We started from a minibinder of 68 residues, modelled with the first two of its three helices lying against the target, a 2-hydroxychromene-2-carboxylate isomerase from Hyphomicrobiales.

Here is the target's sequence: MTARIETYYDFRSPYAYFADYRVRKGNLGFADDVEWVGRPIFIDVILNLQNGRDPWAPYVDTLIPPKRAYLMADIRRMAEFYGAPCRPSWKCPARPNQVPALCVASLLSGPTEKIFRSAIFDGLWHEQKDISHPAVLRELLSRAGGDPALLEQAGDPSVHDALTQQTVQAYQSGVFGTPTFVWNGEIFFGADRLDVLAWKINRAARQPA

And here is the starting design: MSEDEEAVAVIVKAMRKQDYSKYDIEDLEENLAMLKRQLKKVKDPELRKQIEELIKRLEKELKRQRSQ

Predicted starting complex, target first:
Amino acid sequence: MTARIETYYDFRSPYAYFADYRVRKGNLGFADDVEWVGRPIFIDVILNLQNGRDPWAPYVDTLIPPKRAYLMADIRRMAEFYGAPCRPSWKCPARPNQVPALCVASLLSGPTEKIFRSAIFDGLWHEQKDISHPAVLRELLSRAGGDPALLEQAGDPSVHDALTQQTVQAYQSGVFGTPTFVWNGEIFFGADRLDVLAWKINRAARQPA
Amino acid sequence: MSEDEEAVAVIVKAMRKQDYSKYDIEDLEENLAMLKRQLKKVKDPELRKQIEELIKRLEKELKRQRSQ
């Protein structure tokens, strides 16, 4: 029986990139094949809801300086620890616009979604591509085998509305950050929980209910 | 009420708490357009009424800012 793992992600999260990188490298200890299901979400909507704000309120950086310093240092060391390339081209407070890429991803499924998601993560975190640029999105969608018409479709405001609603639904079900993995209703938060997830699934397969 | 309508209700509840005098014209216009799209889809009578009330609030604030 193939375990099905939902992966909630936003491209602007370095830890979601690390999780995607680790899954692709495959040294996580899963005894059997698993089905990875990608669930793009808007992390800013979740953060706004957590702070009692309008889901669509403009982003507000609430990090105090010591926590920001810790996160910047942790991103560097975790990239080194995982062996993941990490060379973003932007500087704080500037942020990449990942919204168009998330909207495209929300229209994809199966292997196409998985290839596209990894290509966007690599483009943003390693290859220093502007993932908001239509030409970049068109190329990465084409390489994933996606229908080029989806790029125009993803620009429809109704796609953004639907993804926002899906994000709120994820929040209502317990998703509070990215990356989040869900298996059999159980939530595992963070790239550093993938080994625990594998352990848990392997154990369940040896002891069926 | 459907899971989609429940998500819209969460959004609407959060929006009802906001001070729209702090929003710029572009944000007001985007929120207004979103609410109008939702009104075409939402069937629950109470949620529809809440969306209509928000639309009126945003239109009033938008008119106020454009007159300045």
């Amino acid at each position: 029986m193939t375990a099905r793992i939902e992966t909630y992600y936003d491209f602007r999260s370095p830890y979601a990139y690390f999780a995607d990188y680790r899954v692709r490298k495959g040294n996580l200890g899963f005894a059997d094949d698993v089905e990875w299901v990608g669930r793009p979400i808007f992390i800013d909507v979740i953060l706004n809801l957590q702070n009692g704000r309008d889901p669509w309120a403009p982003y507000v950086d609430t990090l105090i300086p010591p926590k920001r310093a810790y996160l910047m240092a942790d991103i560097r060391r975790m990239a080194e620890f995982y062996g993941a390339p990490c060379r973003p081209s932007w500087k704080c407070p500037a942020r990449p616009n990942q919204v168009p890429a998330l909207c495209v991803a929300s229209l994809l499924s199966g292997p196409t979604e998985k290839i596209f998601r990894s290509a966007i993560f690599d483009g943003l975190w390693h290859e220093q591509k502007d993932i908001s640029h239509p030409a970049v999105l068109r190329e990465l969608l084409s390489r994933a085998g996606g229908d080029p018409a989806l790029l125009e479709q993803a620009g429809d405001p109704s796609v953004h509305d639907a993804l926002t609603q899906q994000t709120v639904q994820a929040y209502q079900s317990g998703v509070f950050g990215t990356p989040t993995f869900v298996w059999n209703g159980e939530i595992f938060f963070g790239a550093d929980r993938l080994d625990v997830l594998a352990w848990k699934i392997n154990r369940a397969a040896r002891q069926p209910a | 009420m459907s899971e989609d309508e429940e998500a819209v209700a969460v959004i609407v509840k959060a929006m009802r708490k906001q001070d729209y005098s702090k929003y710029d014209i572009e944000d007001l216009e985007e929120n207004l357009a979103m609410l109008k799209r939702q009104l075409k889809k939402v069937k629950d009578p109470e949620l529809r009424k809440q969306i209509e009330e928000l639309i009126k609030r945003l239109e009033k604030e938008l008119k106020r800012q454009r007159s300045q």

The binder's first helix ran along a target helix, with Ala7, Val8, Val10 and Ile11 together covering the target's Gln165, Val168, Gln169 and Gln172, as well as nearby Leu49 and Pro55. From the second helix, Arg37 formed a salt bridge with target Asp161, and Gln38 a hydrogen bond with target Gln165. Between these helices, the binder's Gln18 and Tyr23 reached Asp54 in a target loop. All the structures and binding effects I'll describe came from computation, and none was measured.

The first variant carried Lys63Glu, in the binder's third helix. What it did, basically, was leave predicted binding about where it had been. Neither lysine nor glutamate kept up any contact with the target, which probably explains why reversing the charge mattered so little. The starting sequence remained the working design.

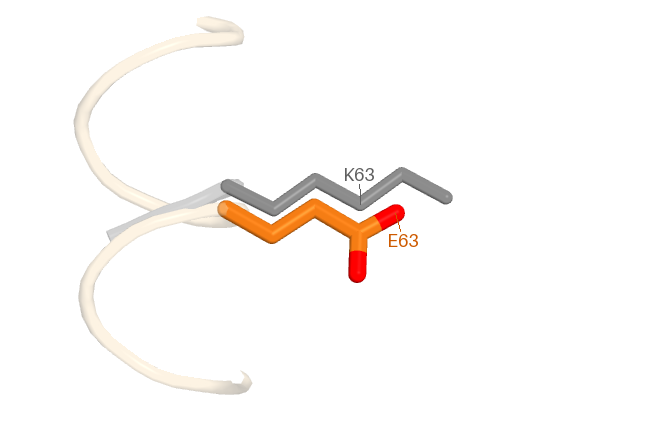
Lys63Glu, with the old side chain in gray and the new in orange; target residues, blue in the close-ups, are too distant to appear here. These views use one predicted model apiece and draw its polar contacts as dashes; only those that persist from model to model count as bonds in the text.

Val10Ser, in the first helix, rendered the binder less potent in the prediction than the working design. Valine had nestled against the target's Leu49, Val168 and Gln172, whereas with serine the binder could not be placed reliably. A small polar group would presumably cover that largely greasy patch poorly, and valine stayed.

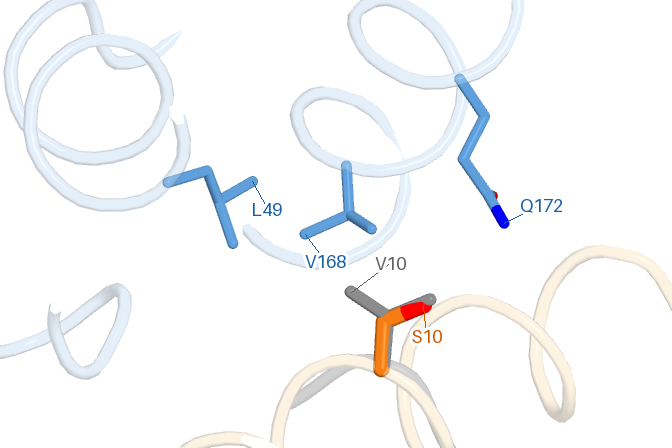
Val10Ser laid onto the earlier design's pose, beside target Leu49, Val168 and Gln172.

Next to be assessed was Asn31Arg, in the second helix, and this variant was predicted to bind far more strongly than the working design. Asparagine had only grazed target Asp54. Arginine formed a salt bridge with it, lay against target Trp56 and hydrogen-bonded to that residue's backbone. Elsewhere, binder Ile11 gained contact with Trp56, and binder Tyr23 settled against Asp54. A long side chain with a positive tip seems well suited to a loop offering both an acid and an aromatic ring. Arg31 was carried forward.

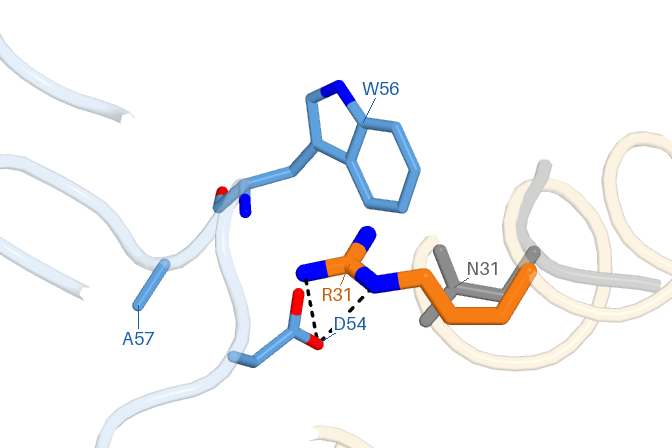
Asn31Arg with the target's Asp54, Trp56 and Ala57.

Val10Arg, made on that new working design, left the binder holding the target less tightly, according to the model. Arginine still met target Val168 and reached Tyr171, but it gave up Leu49 and Gln172. Taken with the serine result, this suggested a site that prefers a compact hydrophobic residue. The mutation was dropped.

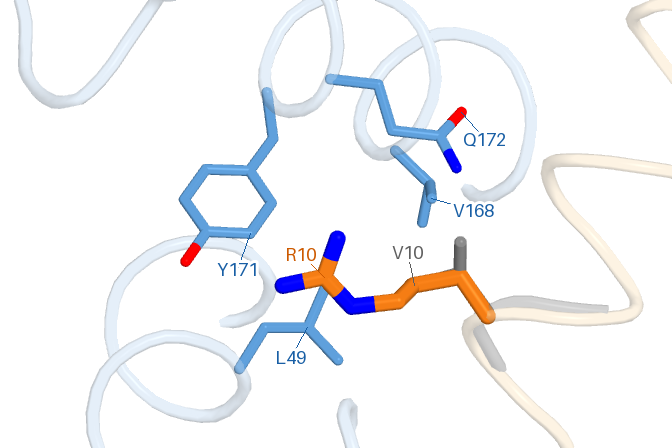
Val10Arg among target Leu49, Val168, Tyr171 and Gln172.

Then came Arg31Val, and what it did was reduce predicted binding sharply. Valine merely brushed target Asp54, without the salt bridge or arginine's hold on Trp56. Binder Met15 picked up contact with Trp56, while binder Val10 lost target Leu49. Like the original asparagine, valine was probably too short for this loop, and it had no charge to offer. Arginine stayed.

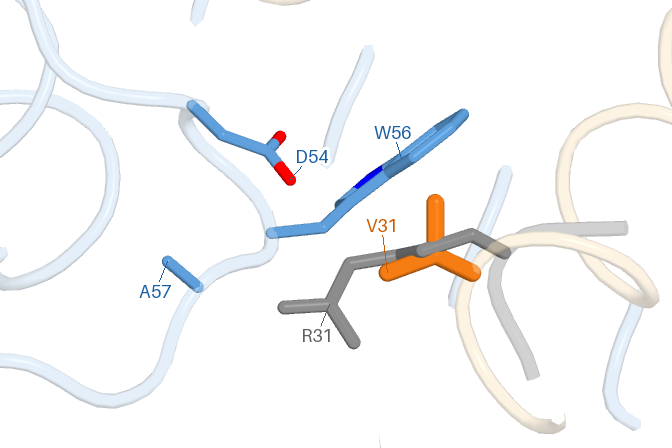
Arg31Val facing target Asp54, Trp56 and Ala57.

Lys56Glu, in the binder's third helix, rendered it neither noticeably more nor less potent in the calculation. Neither side chain had a lasting contact with the target. The hydrogen bond from binder Arg31 to the backbone of target Trp56 disappeared, hinting that this bond was not arginine's main contribution. The working design was unchanged.

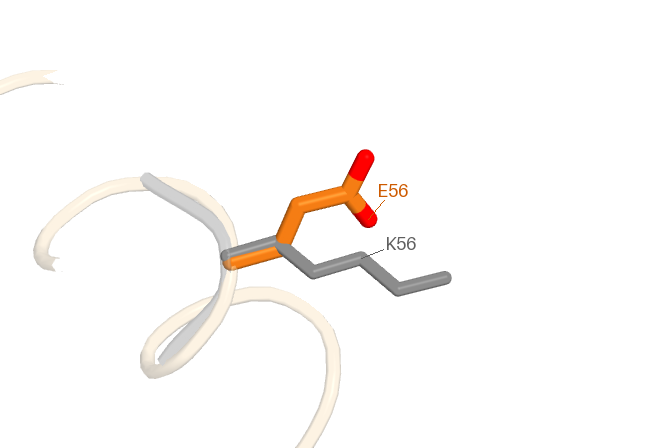
Lys56Glu on the binder, with no target residue near enough to draw.

When Ile11Val, in the first helix, was assessed, its computed binding was weaker than the working design's. Isoleucine had spanned Pro55 and Trp56 in the target loop and Val168 in the target helix. Valine, just one carbon smaller, retained only Pro55. Being hydrophobic was apparently not enough without the reach, so isoleucine was kept.

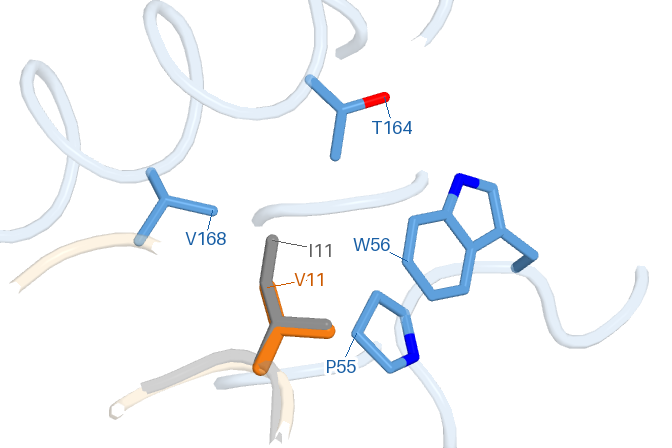
Ile11Val with target Pro55, Trp56, Thr164 and Val168.

Ile11His, going by the prediction, left the binder attached far less tightly. No dependable bound arrangement emerged, so I can't tell you what histidine touched. Its flat, polar ring may have been a poor match for the nonpolar surface of target Pro55, Trp56 and Val168 that isoleucine had covered. This variant was set aside.

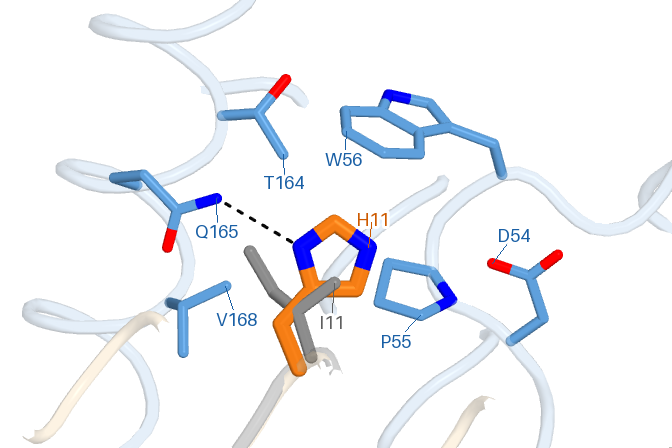
Ile11His amid target residues including Pro55, Trp56 and Val168.

What Glu6Arg did, in essence, was leave modelled binding as it was. Although this position lay in the first helix, glutamate and arginine both only skimmed target Gln172. It seemed too peripheral for its charge to count, and Glu6 remained.

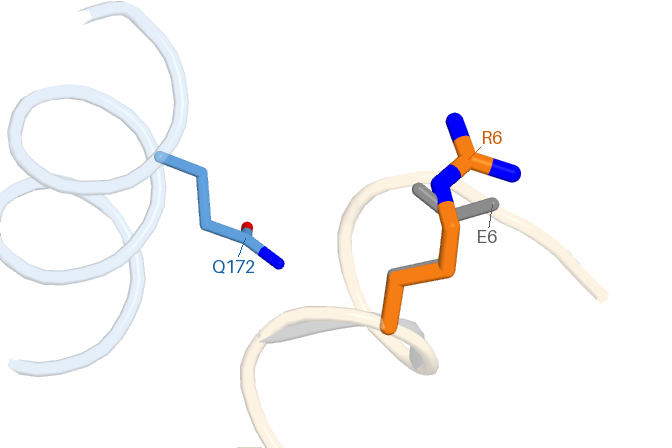
Glu6Arg next to target Gln172.

Met34Phe, in the second helix, rendered the binder more potent at binding the target, as modelled. Methionine had rested on target Trp56, and phenylalanine kept that contact while extending to target Asp161. Around it, binder Met15 met Trp56 and binder Gln38 gained a hydrogen bond to Asp161, although Arg31 lost its bond to the Trp56 backbone. The broad, rigid ring plausibly filled the space between the target's loop and helix more fully. Phe34 joined Arg31 in the working design.

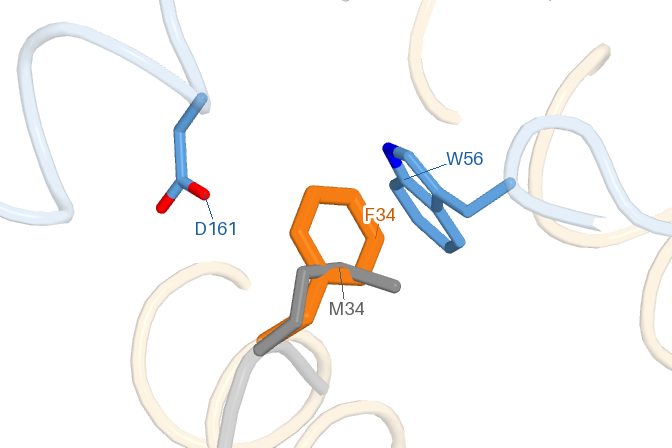
Met34Phe with target Trp56 and Asp161.

Ser67Gly, near the binder's C-terminus, was assessed next, and was expected to bind about as strongly as that updated design. Neither residue engaged the target in any sustained way. Binder Arg37 acquired a contact with target Pro157, but with no evident benefit, and the mutation was not retained.

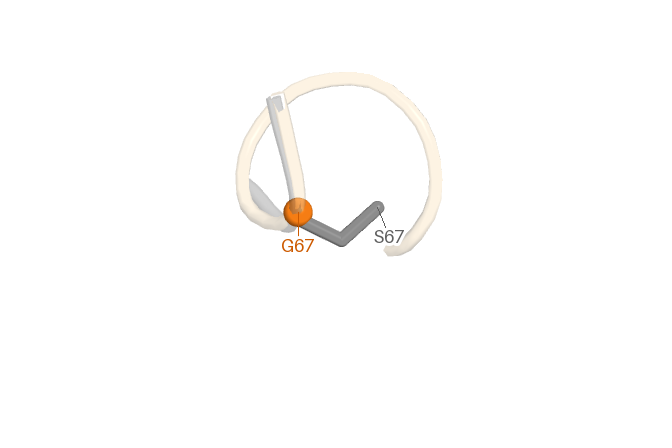
Ser67Gly, with no target residue within drawing distance.

Arg31Met left the binder with a much looser predicted grip. Arginine had been lying against target Asp54 and Trp56 and pairing with the aspartate's charge, while the methionine variant gave no trustworthy placement. Methionine is fairly long and flexible but neutral, so I would infer, given asparagine and valine too, that this position needed charge as well as reach. Arg31 was kept.

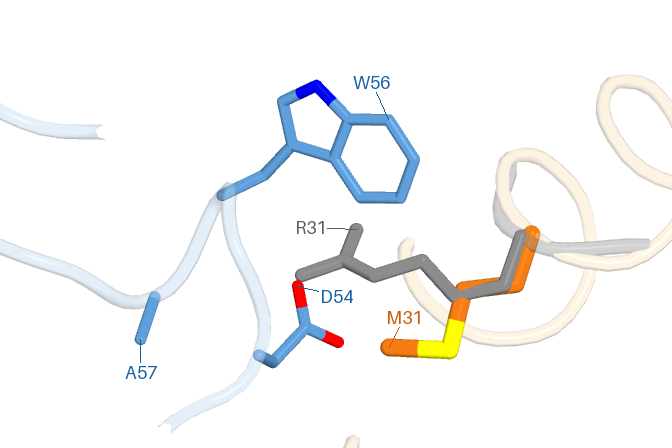
Arg31Met laid onto the earlier design's pose, near target Asp54, Trp56 and Ala57.

What Arg37Asn did, further along the second helix, was cut computed binding severely. The salt bridge to target Asp161 vanished, and the shorter, neutral asparagine found no stable partner. The first helix suffered too: Ala7 and Val8 lost target Gln165, and the backbone of Glu3 lost its hydrogen bond to target Gln169. That salt bridge may therefore have helped seat the whole binder, and Arg37 stayed.

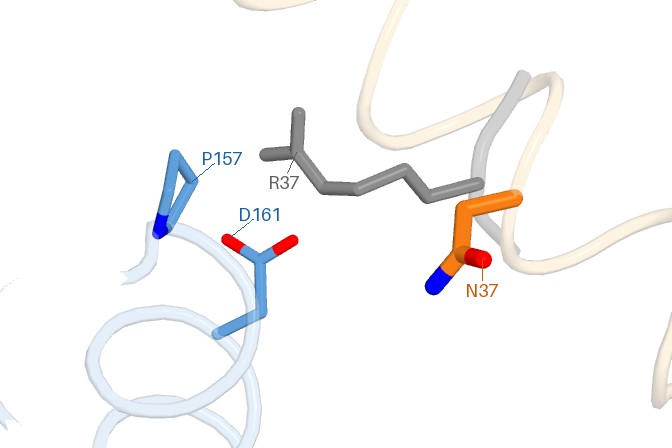
Arg37Asn with target Pro157 and Asp161.

Lys56Glu came up again, now on the design containing Phe34, and rendered the binder about equally potent in the prediction. As before, neither residue at this binder position held on to the target, and this time no contacts shifted elsewhere. Lysine remained.

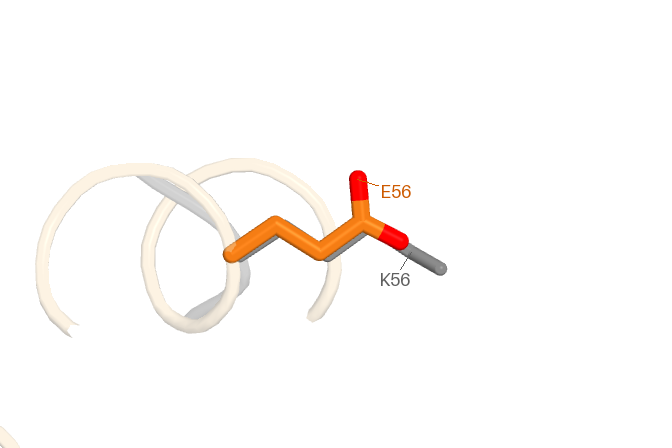
Lys56Glu on the binder, too far from the target for any of its residues to be shown.

For Asp4Asn, early in the first helix, the assessment was that the variant would be expected to bind about as strongly as the working design. Asparagine preserved aspartate's hydrogen bond to target Gln169, suggesting that the negative charge was dispensable. The neighbouring backbone bond from binder Glu3 to Gln169 was lost at no clear cost. The mutation was not adopted.

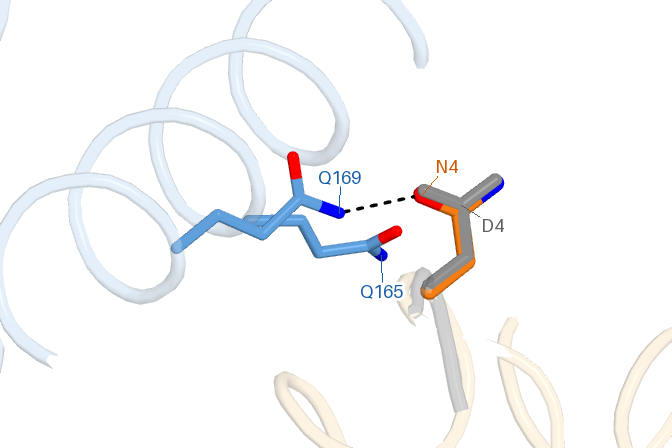
Asp4Asn beside target Gln165 and Gln169.

So the best design overall carried Asn31Arg and Met34Phe. It was predicted to bind far better than the start, and its interface was modelled with confidence.

Here is its sequence: MSEDEEAVAVIVKAMRKQDYSKYDIEDLEERLAFLKRQLKKVKDPELRKQIEELIKRLEKELKRQRSQ

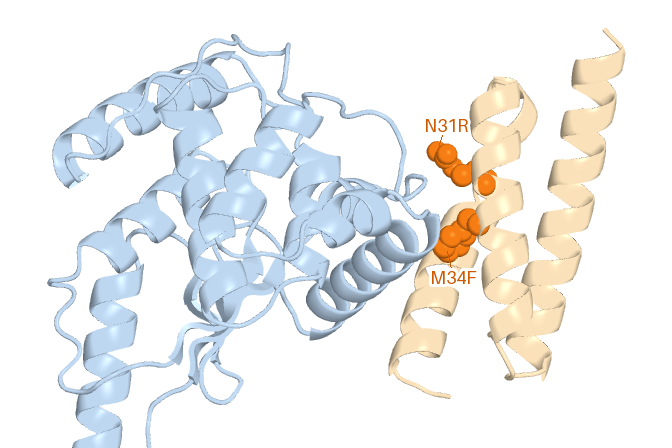
The whole final complex, with the target in pale blue, the binder in pale orange, and the Asn31Arg and Met34Phe side chains as orange spheres.

What, then, does this target want from a binder? The predictions favored long, positive side chains facing two of its aspartates: binder Arg31 for Asp54, with Trp56 alongside, and binder Arg37 for Asp161. Between them they favored an aromatic ring at binder position 34, against target Trp56 and Asp161. On the first helix they favored branched hydrophobic residues, a compact Val10 against target Leu49 and Val168, and an Ile11 long enough to span target Pro55, Trp56 and Val168.

The things to avoid, by these predictions, were neutral replacements for either arginine, polar or charged residues at position 10, and a shorter or more polar residue at position 11. Position 4 accepted either an acid or an amide as its hydrogen-bonding group, while the mutations tried at position 6 and along the third helix made little difference.